# Fitting a helical minibinder to a MerR family regulator

A surface that mixes basic side chains with tyrosines poses a double chemical problem: charges are costly to take out of water without a partner, while aromatic rings invite close packing. This site, on a MerR family transcriptional regulator from the Terrabacteria group, presented both to a 64-residue minibinder.

Target sequence: MNYTIGQLSEMMNISTYTLRYYEKEGLLPFVKRNSNGIRVFDESDFEFLHVIHCLKKTGMSIKEIRTFIDWTKEGDASIQKRHDMFLERKREVDKQIAELELYRECIEFKCGYYQKALEAGSEDVHRNSDGPESKMPLGNLTKFNNRRNP

Starting binder: MKITVKQLRAIVEAEWNAVVEENAELGEGVANLPAVKILDKILDILEEILLELEANGDDDAEEQ

Here is the predicted structure of the unmutated complex.
């Protein structure tokens, strides 16, 4: 089955600009054009593009992604390189997830902090309180954790 | 001689490429330029017109 750039954009939730840009940068080397110059994508292009977009969204540069694409053209000779790249990408994604989980804890604390302040009509409810919504958990480095500061 | 929709699409795409190249230092930020947004939308429209013309067998769908 063949798809247009507009159909692919809707299916993948990727703008038509991004798809055109990927082709201009050499990330879609197998995409064909019909007699009117319109790009025509097949199912293998859809699957390949999903991988490319995931690599891009997780922090790979265009140049790095092009290197991966060049490796795919080498066939089996590059399987080790491609596997190593995805292992490193996985490690980077795992690191990003762990960092976001820490940031989420801070945000969740503030959600509770302000919920209680709204209920009380003032942040002063937190000034002399040791409750979990008043003191941000900072772990073992919390010389300031449960003491009032100016 | 008349300009076909196919020829117009090619001209607009050439201009899209030129603007992106002229602003290559912006990387993906090129997408935020008003000129790029407009050209990209025009390409979308022209390609939809060409697909409709192909379905109807119109002369503007001819290969050049």
């Amino acid at each position: 089955m063949n798809y247009t750039i507009g159909q692919l954009s809707e299916m993948m939730n990727i703008s038509t600009y991004t798809l055109r840009y990927y082709e201009k940068e050499g990330l879609l080397p197998f995409v064909k054009r019909n007699s009117n110059g319109i790009r025509v994508f097949d199912e293998s292009d859809f699957e390949f593009l999903h991988v490319i977009h995931c690599l891009k969204k997780t922090g790979m540069s265009i140049k790095e992604i092009r290197t991966f694409i060049d490796w795919t053209k080498e066939g089996d000779a590059s399987i080790q390189k491609r596997h190593d790249m995805f292992l490193e990408r996985k490690r980077e994604v795992d690191k990003q997830i762990a960092e976001l989980e820490l940031y989420r804890e801070c945000i969740e604390f503030k959600c509770g902090y302000y919920q209680k302040a709204l209920e009380a009509g003032s942040e002063d409810v937190h000034r002399n309180s040791d409750g979990p919504e008043s003191k941000m958990p900072l772990g073992n480095l919390t010389k300031f954790n449960n003491r009032r500061n100016p | 001689m008349k300009i076909t929709v196919k020829q117009l699409r090619a001209i607009v795409e050439a201009e899209w490429n030129a603007v992106v190249e002229e602003n290559a230092e912006l990387g993906e930020g090129v997408a935020n330029l008003p000129a790029v947004k407009i050209l990209d939308k025009i390409l979308d429209i022209l390609e939809e017109i060409l697909l409709e013309l192909e379905a109807n067998g119109d002369d503007d769908a001819e290969e050049q």

The binder's three helices faced a helical patch carrying target Y17, R20, Y21 and K24, and the strands and loop from target R33 to R39. Every structure and change in binding described here was computed, not measured. Each step was compared with the parent sequence, the best design up to that point.

## Step 1: K6Q + E47Y + L50R

Binder K6 hydrogen-bonded to the target's S35 backbone, E47 paired with target R20, and L50 lay against target N36 and I38. As a result of these replacements, much predicted affinity was lost, and they were discarded. No reliable pose emerged, though removing an acid and adding an arginine near a basic surface plausibly hurt.

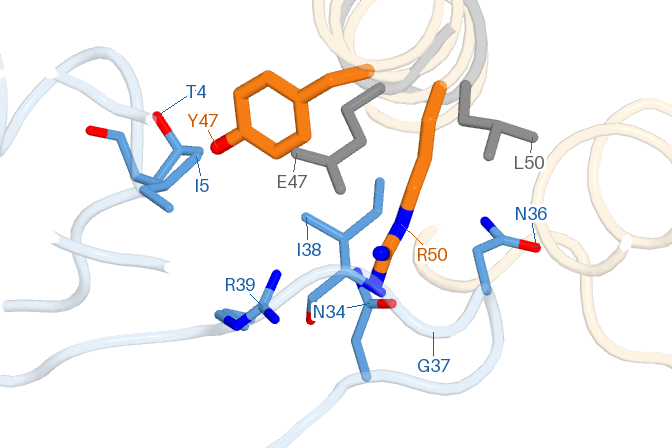
E47Y and L50R overlaid on the parent's pose near target N36, I38 and R39, with old side chains gray, new ones orange and target residues blue. In every panel, a dashed line is a polar contact in that particular model; the text goes by what most predictions agree on, which may be fewer bonds.

## Step 2: L50Y + A61S + E62Q

Binder L50, in helix 3, touched target N36 and I38, while loop residues A61 and E62 had no lasting partners. The replacements weakened predicted binding and were dropped. The binder's placement became uncertain, so contacts offered no explanation.

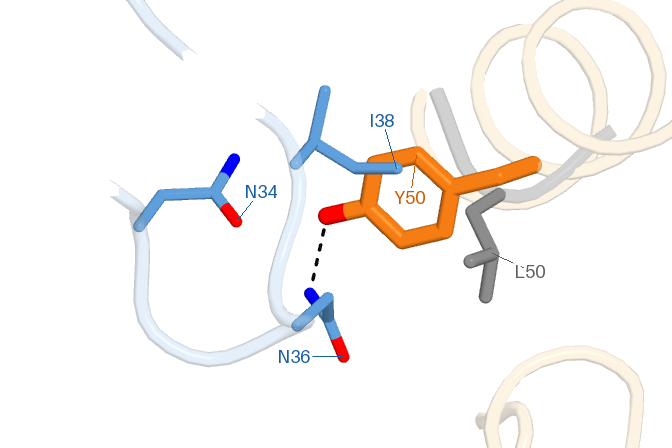
L50Y beside target N34, N36 and I38.

## Step 3: E13Y + E47L + E54T

Binder E13 formed salt bridges with target R33 and R39, as E47 did with target R20, and E54 hydrogen-bonded to target N34 and N36. With the replacements in place, modelled binding was far weaker than for the parent sequence, which was retained. No dependable pose resulted, perhaps because the target's arginines had lost acidic partners.

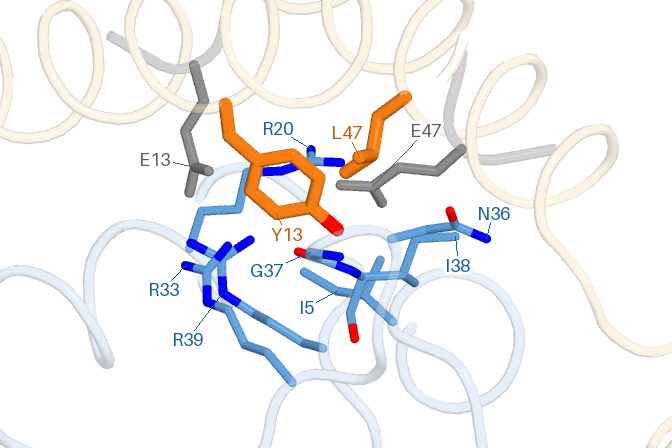
E47L and E13Y overlaid on the parent's pose near target R20, R33 and R39.

## Step 4: R9N + E28W + V30D

Binder R9 bonded to the target's N36 backbone, E28 paired with target K56, and V30 grazed target Y17. As a result of these changes, predicted affinity was lost, and the parent stayed. W28 settled among target Y22, L27, K56, I62 and I65, but this packing apparently could not repay the lost polar contacts.

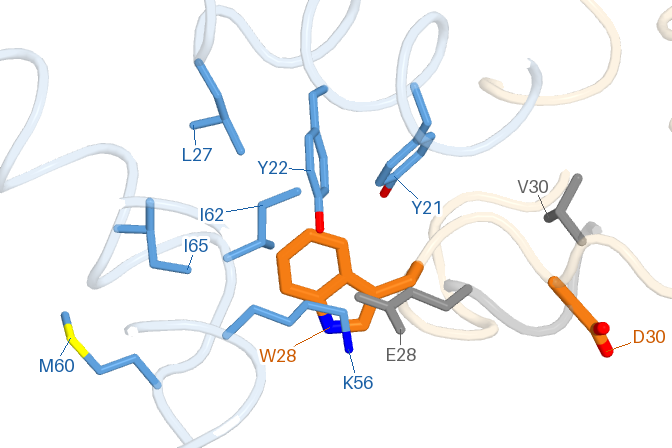
E28W and V30D with target Y21, Y22, K56 and I62.

## Step 5: D40H + E47W + E54H

Along binder helix 3, D40 and E47 paired with target R20, and E54 bonded to target N34 and N36. Replacing them greatly weakened predicted binding, and the set was rejected. The pose was unresolved; lost charge complementarity was again a reasonable suspect.

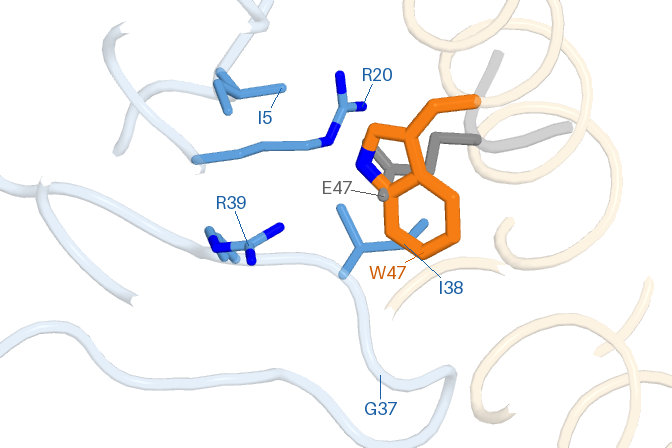
E47W overlaid on the parent's pose near target R20, I38 and R39.

## Step 6: V30M + D44E + E62D

Binder V30 brushed target Y17, D44 engaged target T16 and R20, and E62 had no regular contact. With these replacements, computed binding was weaker than for the parent sequence, which stood. E44 kept the hydrogen bond to target T16 but lost the salt bridge, suggesting that an extra methylene can misplace an unchanged charge.

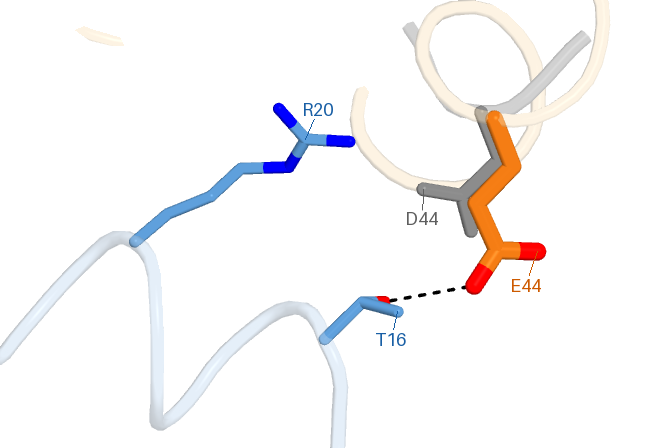
D44E beside target T16 and R20.

## Step 7: R9Y + D40S + L43M

Binder R9 touched target N36 and G37 but sat near the positive target R33. D40 engaged target T16, Y17 and R20, and L43 leaned on that arginine. As a result of the replacements, predicted affinity was gained, and all three were carried forward. Y9 and S40 made only glancing contacts, M43 still covered target R20, and binder E28 gained packing against target Y21. Relief of charge repulsion may have contributed.

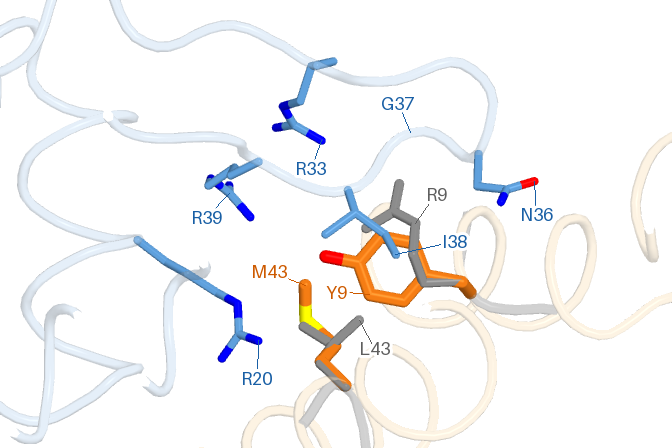
R9Y and L43M with target R20, R33, G37 and R39.

## Step 8: V20L + E21M + E28A

Binder V20 rested on target Y21 and K24, while E21 and E28 paired with target K24 and K56, respectively. The replacements sharply weakened modelled binding and were discarded. Both salt bridges vanished and L20 made little contact, losses that probably outweighed new hydrogen bonds.

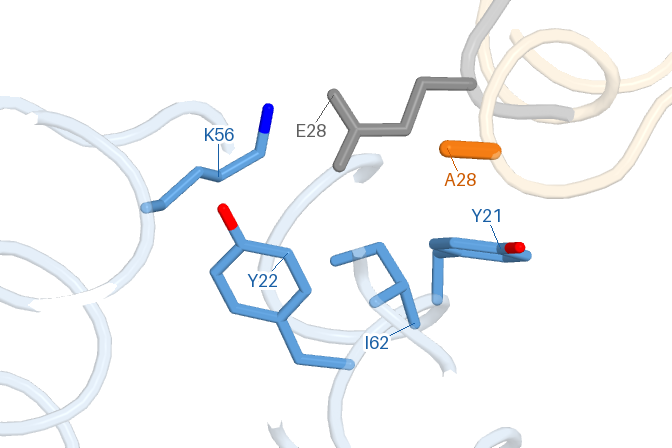
E28A near target Y21, Y22, K56 and I62.

## Step 9: Y9F + N17T + E54D

Binder Y9 skimmed target R20, G37 and R39, N17 grazed target K24, and E54 bonded to target N34 and N36. With these changes in place, predicted binding was weaker than for the parent sequence, which was kept. The shorter D54 reached only target N36, and binder E28 lost its packing; either could have mattered.

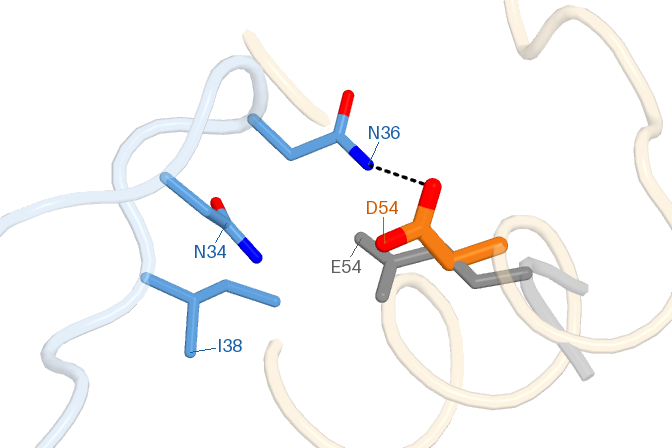
E54D beside target N34, N36 and I38.

## Step 10: E13D + N17D + E21D

On binder helix 1, E13 paired with target R33 and R39, while N17 brushed target K24 and E21 paired with it. As a result of the replacements, computed affinity rose, giving a new parent sequence. D13 and D21 preserved their salt bridges, and D17 added one to target K24, a likely source of the gain. Positions four apart share a helix face, which lets them flank one lysine.

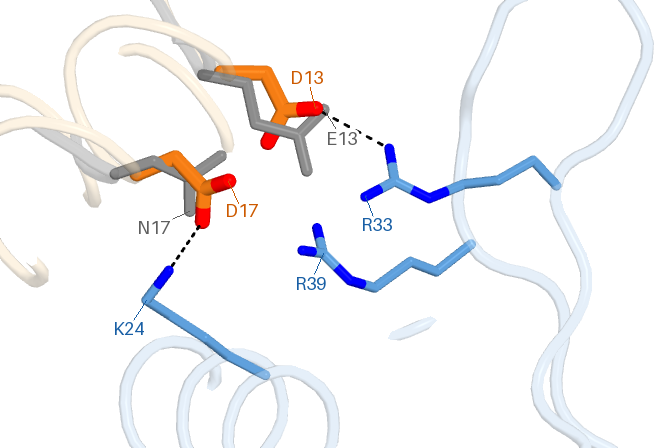
E13D and N17D with target K24, R33 and R39.

## Step 11: K6D + A31V + E54L

Binder K6 and E54 hydrogen-bonded to target S35 and N36, respectively, and A31 touched target Y17. The replacements weakened predicted binding and were not kept. V31 additionally reached target Y21, but both bonds to the target's loop disappeared, probably at greater cost.

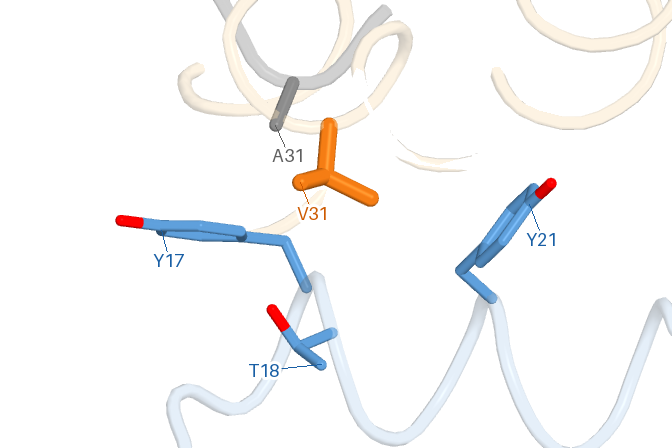
A31V near target Y17, T18 and Y21.

## Step 12: E28Q + V30A + D44H

Binder E28 paired with target K56, V30 now rested on target Y17, and D44 held target T16 and R20. With the replacements in place, expected binding was much weaker than for the parent sequence, which remained. Neutral Q28 offered target K56 only a hydrogen bond, A30 hardly made contact, and H44 disengaged. The lost salt bridges were the likeliest cause.

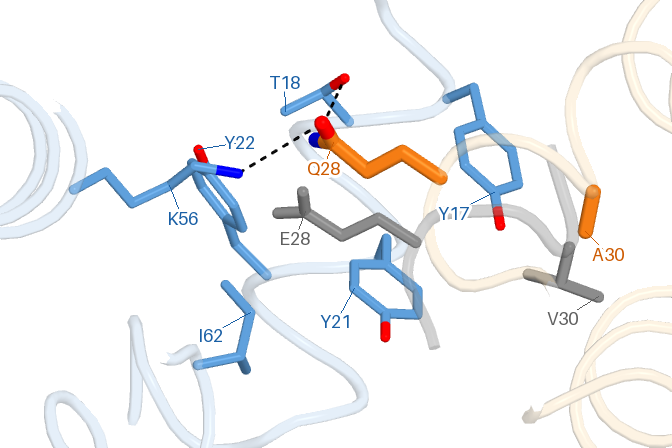
E28Q and V30A with target Y17, T18, Y21 and K56.

## Step 13: W16Y + V30Y + L51S

Binder W16 spanned target Y17, R20, Y21 and K24, V30 met target Y17, and L51 covered target T4 and I38. As a result of these changes, predicted affinity fell steeply, and they were dropped. Y16 packed against only target R20, and S51 lost contact. New hydrogen bonds from both tyrosines seemingly could not replace that nonpolar coverage.

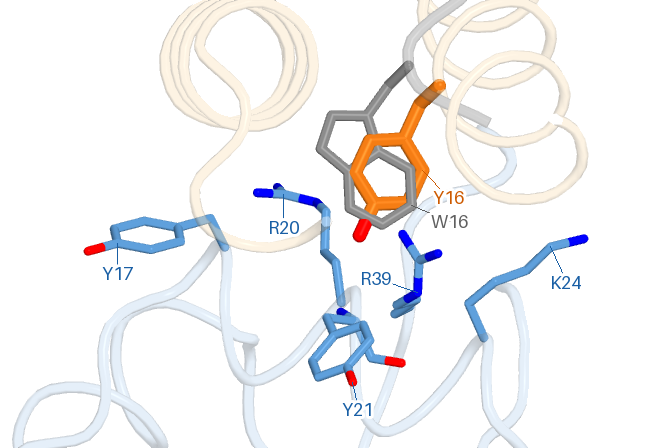
W16Y among target Y17, R20, Y21 and K24.

## Step 14: K6Q + S40L + L51H

Binder K6 contacted target S35 and N36, S40 lightly touched target Y17 and R20, and L51 lay on target T4 and I38. The replacements severely weakened computed binding and were rejected. Without a trustworthy pose, the cause stayed unclear.

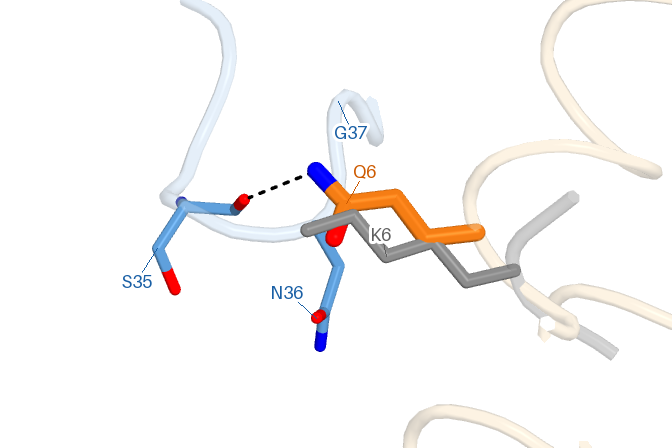
K6Q beside target S35, N36 and G37.

## Step 15: Y9W + V36D + E47M

Binder Y9 lay against target G37 and I38, V36 touched target Y17, and E47 paired with target R20. With these replacements, predicted binding was far weaker than for the parent sequence, which was retained. The pose was uncertain, as with every variant lacking E47, implicating that acid without isolating it.

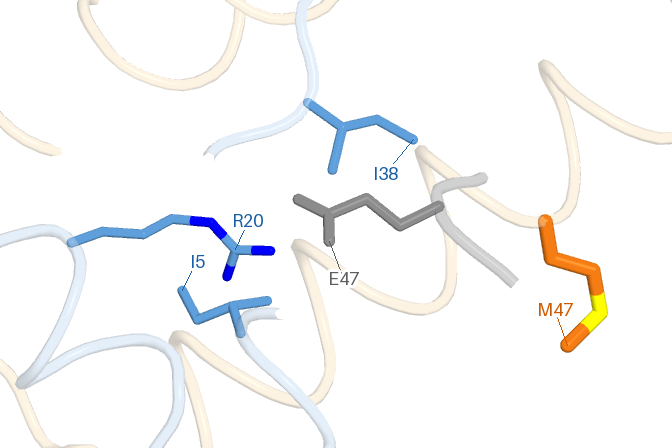
E47M overlaid on the parent's pose near target I5, R20 and I38.

## Step 16: A31T + K37Q + L51I

Binder A31 touched target Y17, K37 had no stable partner, and L51 covered target T4 and I38. As a result of the replacements, modelled affinity was gained, and all were kept. T31 contacted target Y17 and Y21, Q37 both packed against and hydrogen-bonded to target Y17, and I51 merely grazed target T4. Binder E28 and S40 also gained hydrogen bonds, so fuller engagement of the target's tyrosines probably helped.

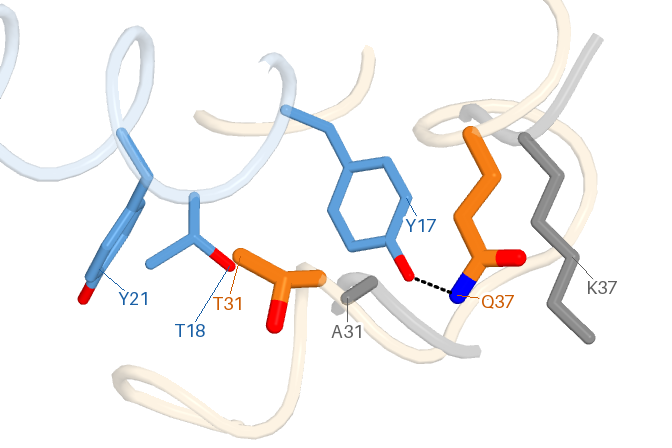
A31T and K37Q with target Y17, T18 and Y21.

## Step 17: W16F + Q37K + M43K

Binder W16 covered target R20, Y21 and K24, Q37 bonded to target Y17, and M43 lay along target R20. The replacements greatly weakened predicted binding and were discarded. F16 reached only target R20, K37 lacked the hydrogen bond, and K43 brought positive charge near target R20 and R39. Each plausibly contributed.

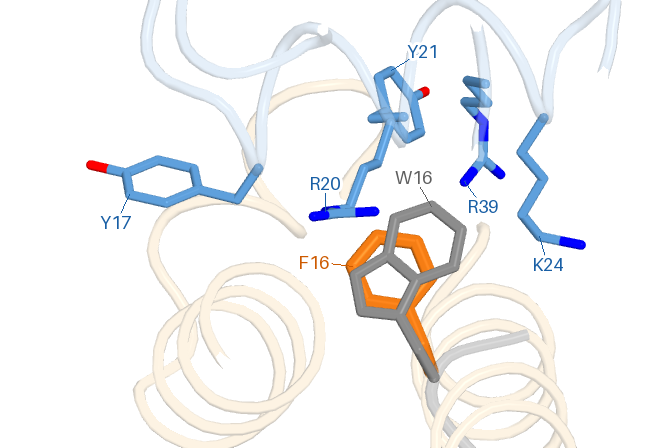
W16F near target R20, Y21, K24 and R39.

## The resulting design

The best design came from step 16 and was predicted to bind far more strongly than the start, with a confidently modelled interface. It combined R9Y + D40S + L43M, E13D + N17D + E21D, and A31T + K37Q + L51I.

Final sequence: MKITVKQLYAIVDAEWDAVVDENAELGEGVTNLPAVQILSKIMDILEEILIELEANGDDDAEEQ

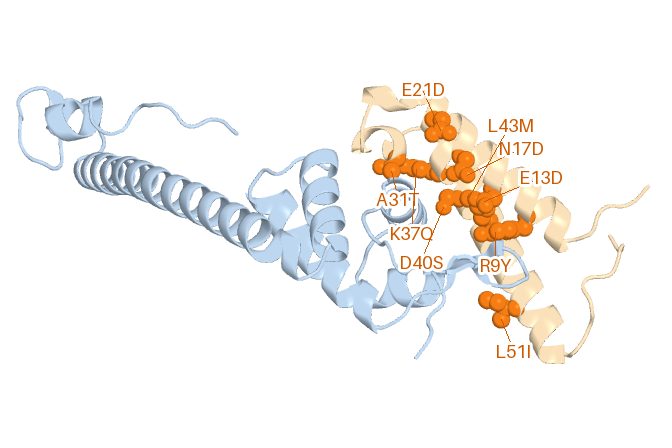
The final complex, with the target pale blue, the binder pale orange and side chains that differ from the start as orange spheres.

## What this target wanted from a binder

The predictions favored well-placed acids: binder D13 facing target R33, D17 and D21 flanking target K24, E28 meeting target K56, and D44 and E47 holding target R20. Not every acid was needed, since D40 gave way to serine in an improved design.

They also favored a broad tryptophan at binder position 16, uncharged packing from Y9, V20, M43 and L50, and neutral polar T31, Q37 and S40 around target Y17. Binder K6 kept its bond to the target's loop.

Designs fared worse in prediction when they removed the acids at 28, 44 or 47, lengthened D44, shrank W16, or placed a positive charge beside target R20. Because replacements always came in groups, these preferences remained inferences.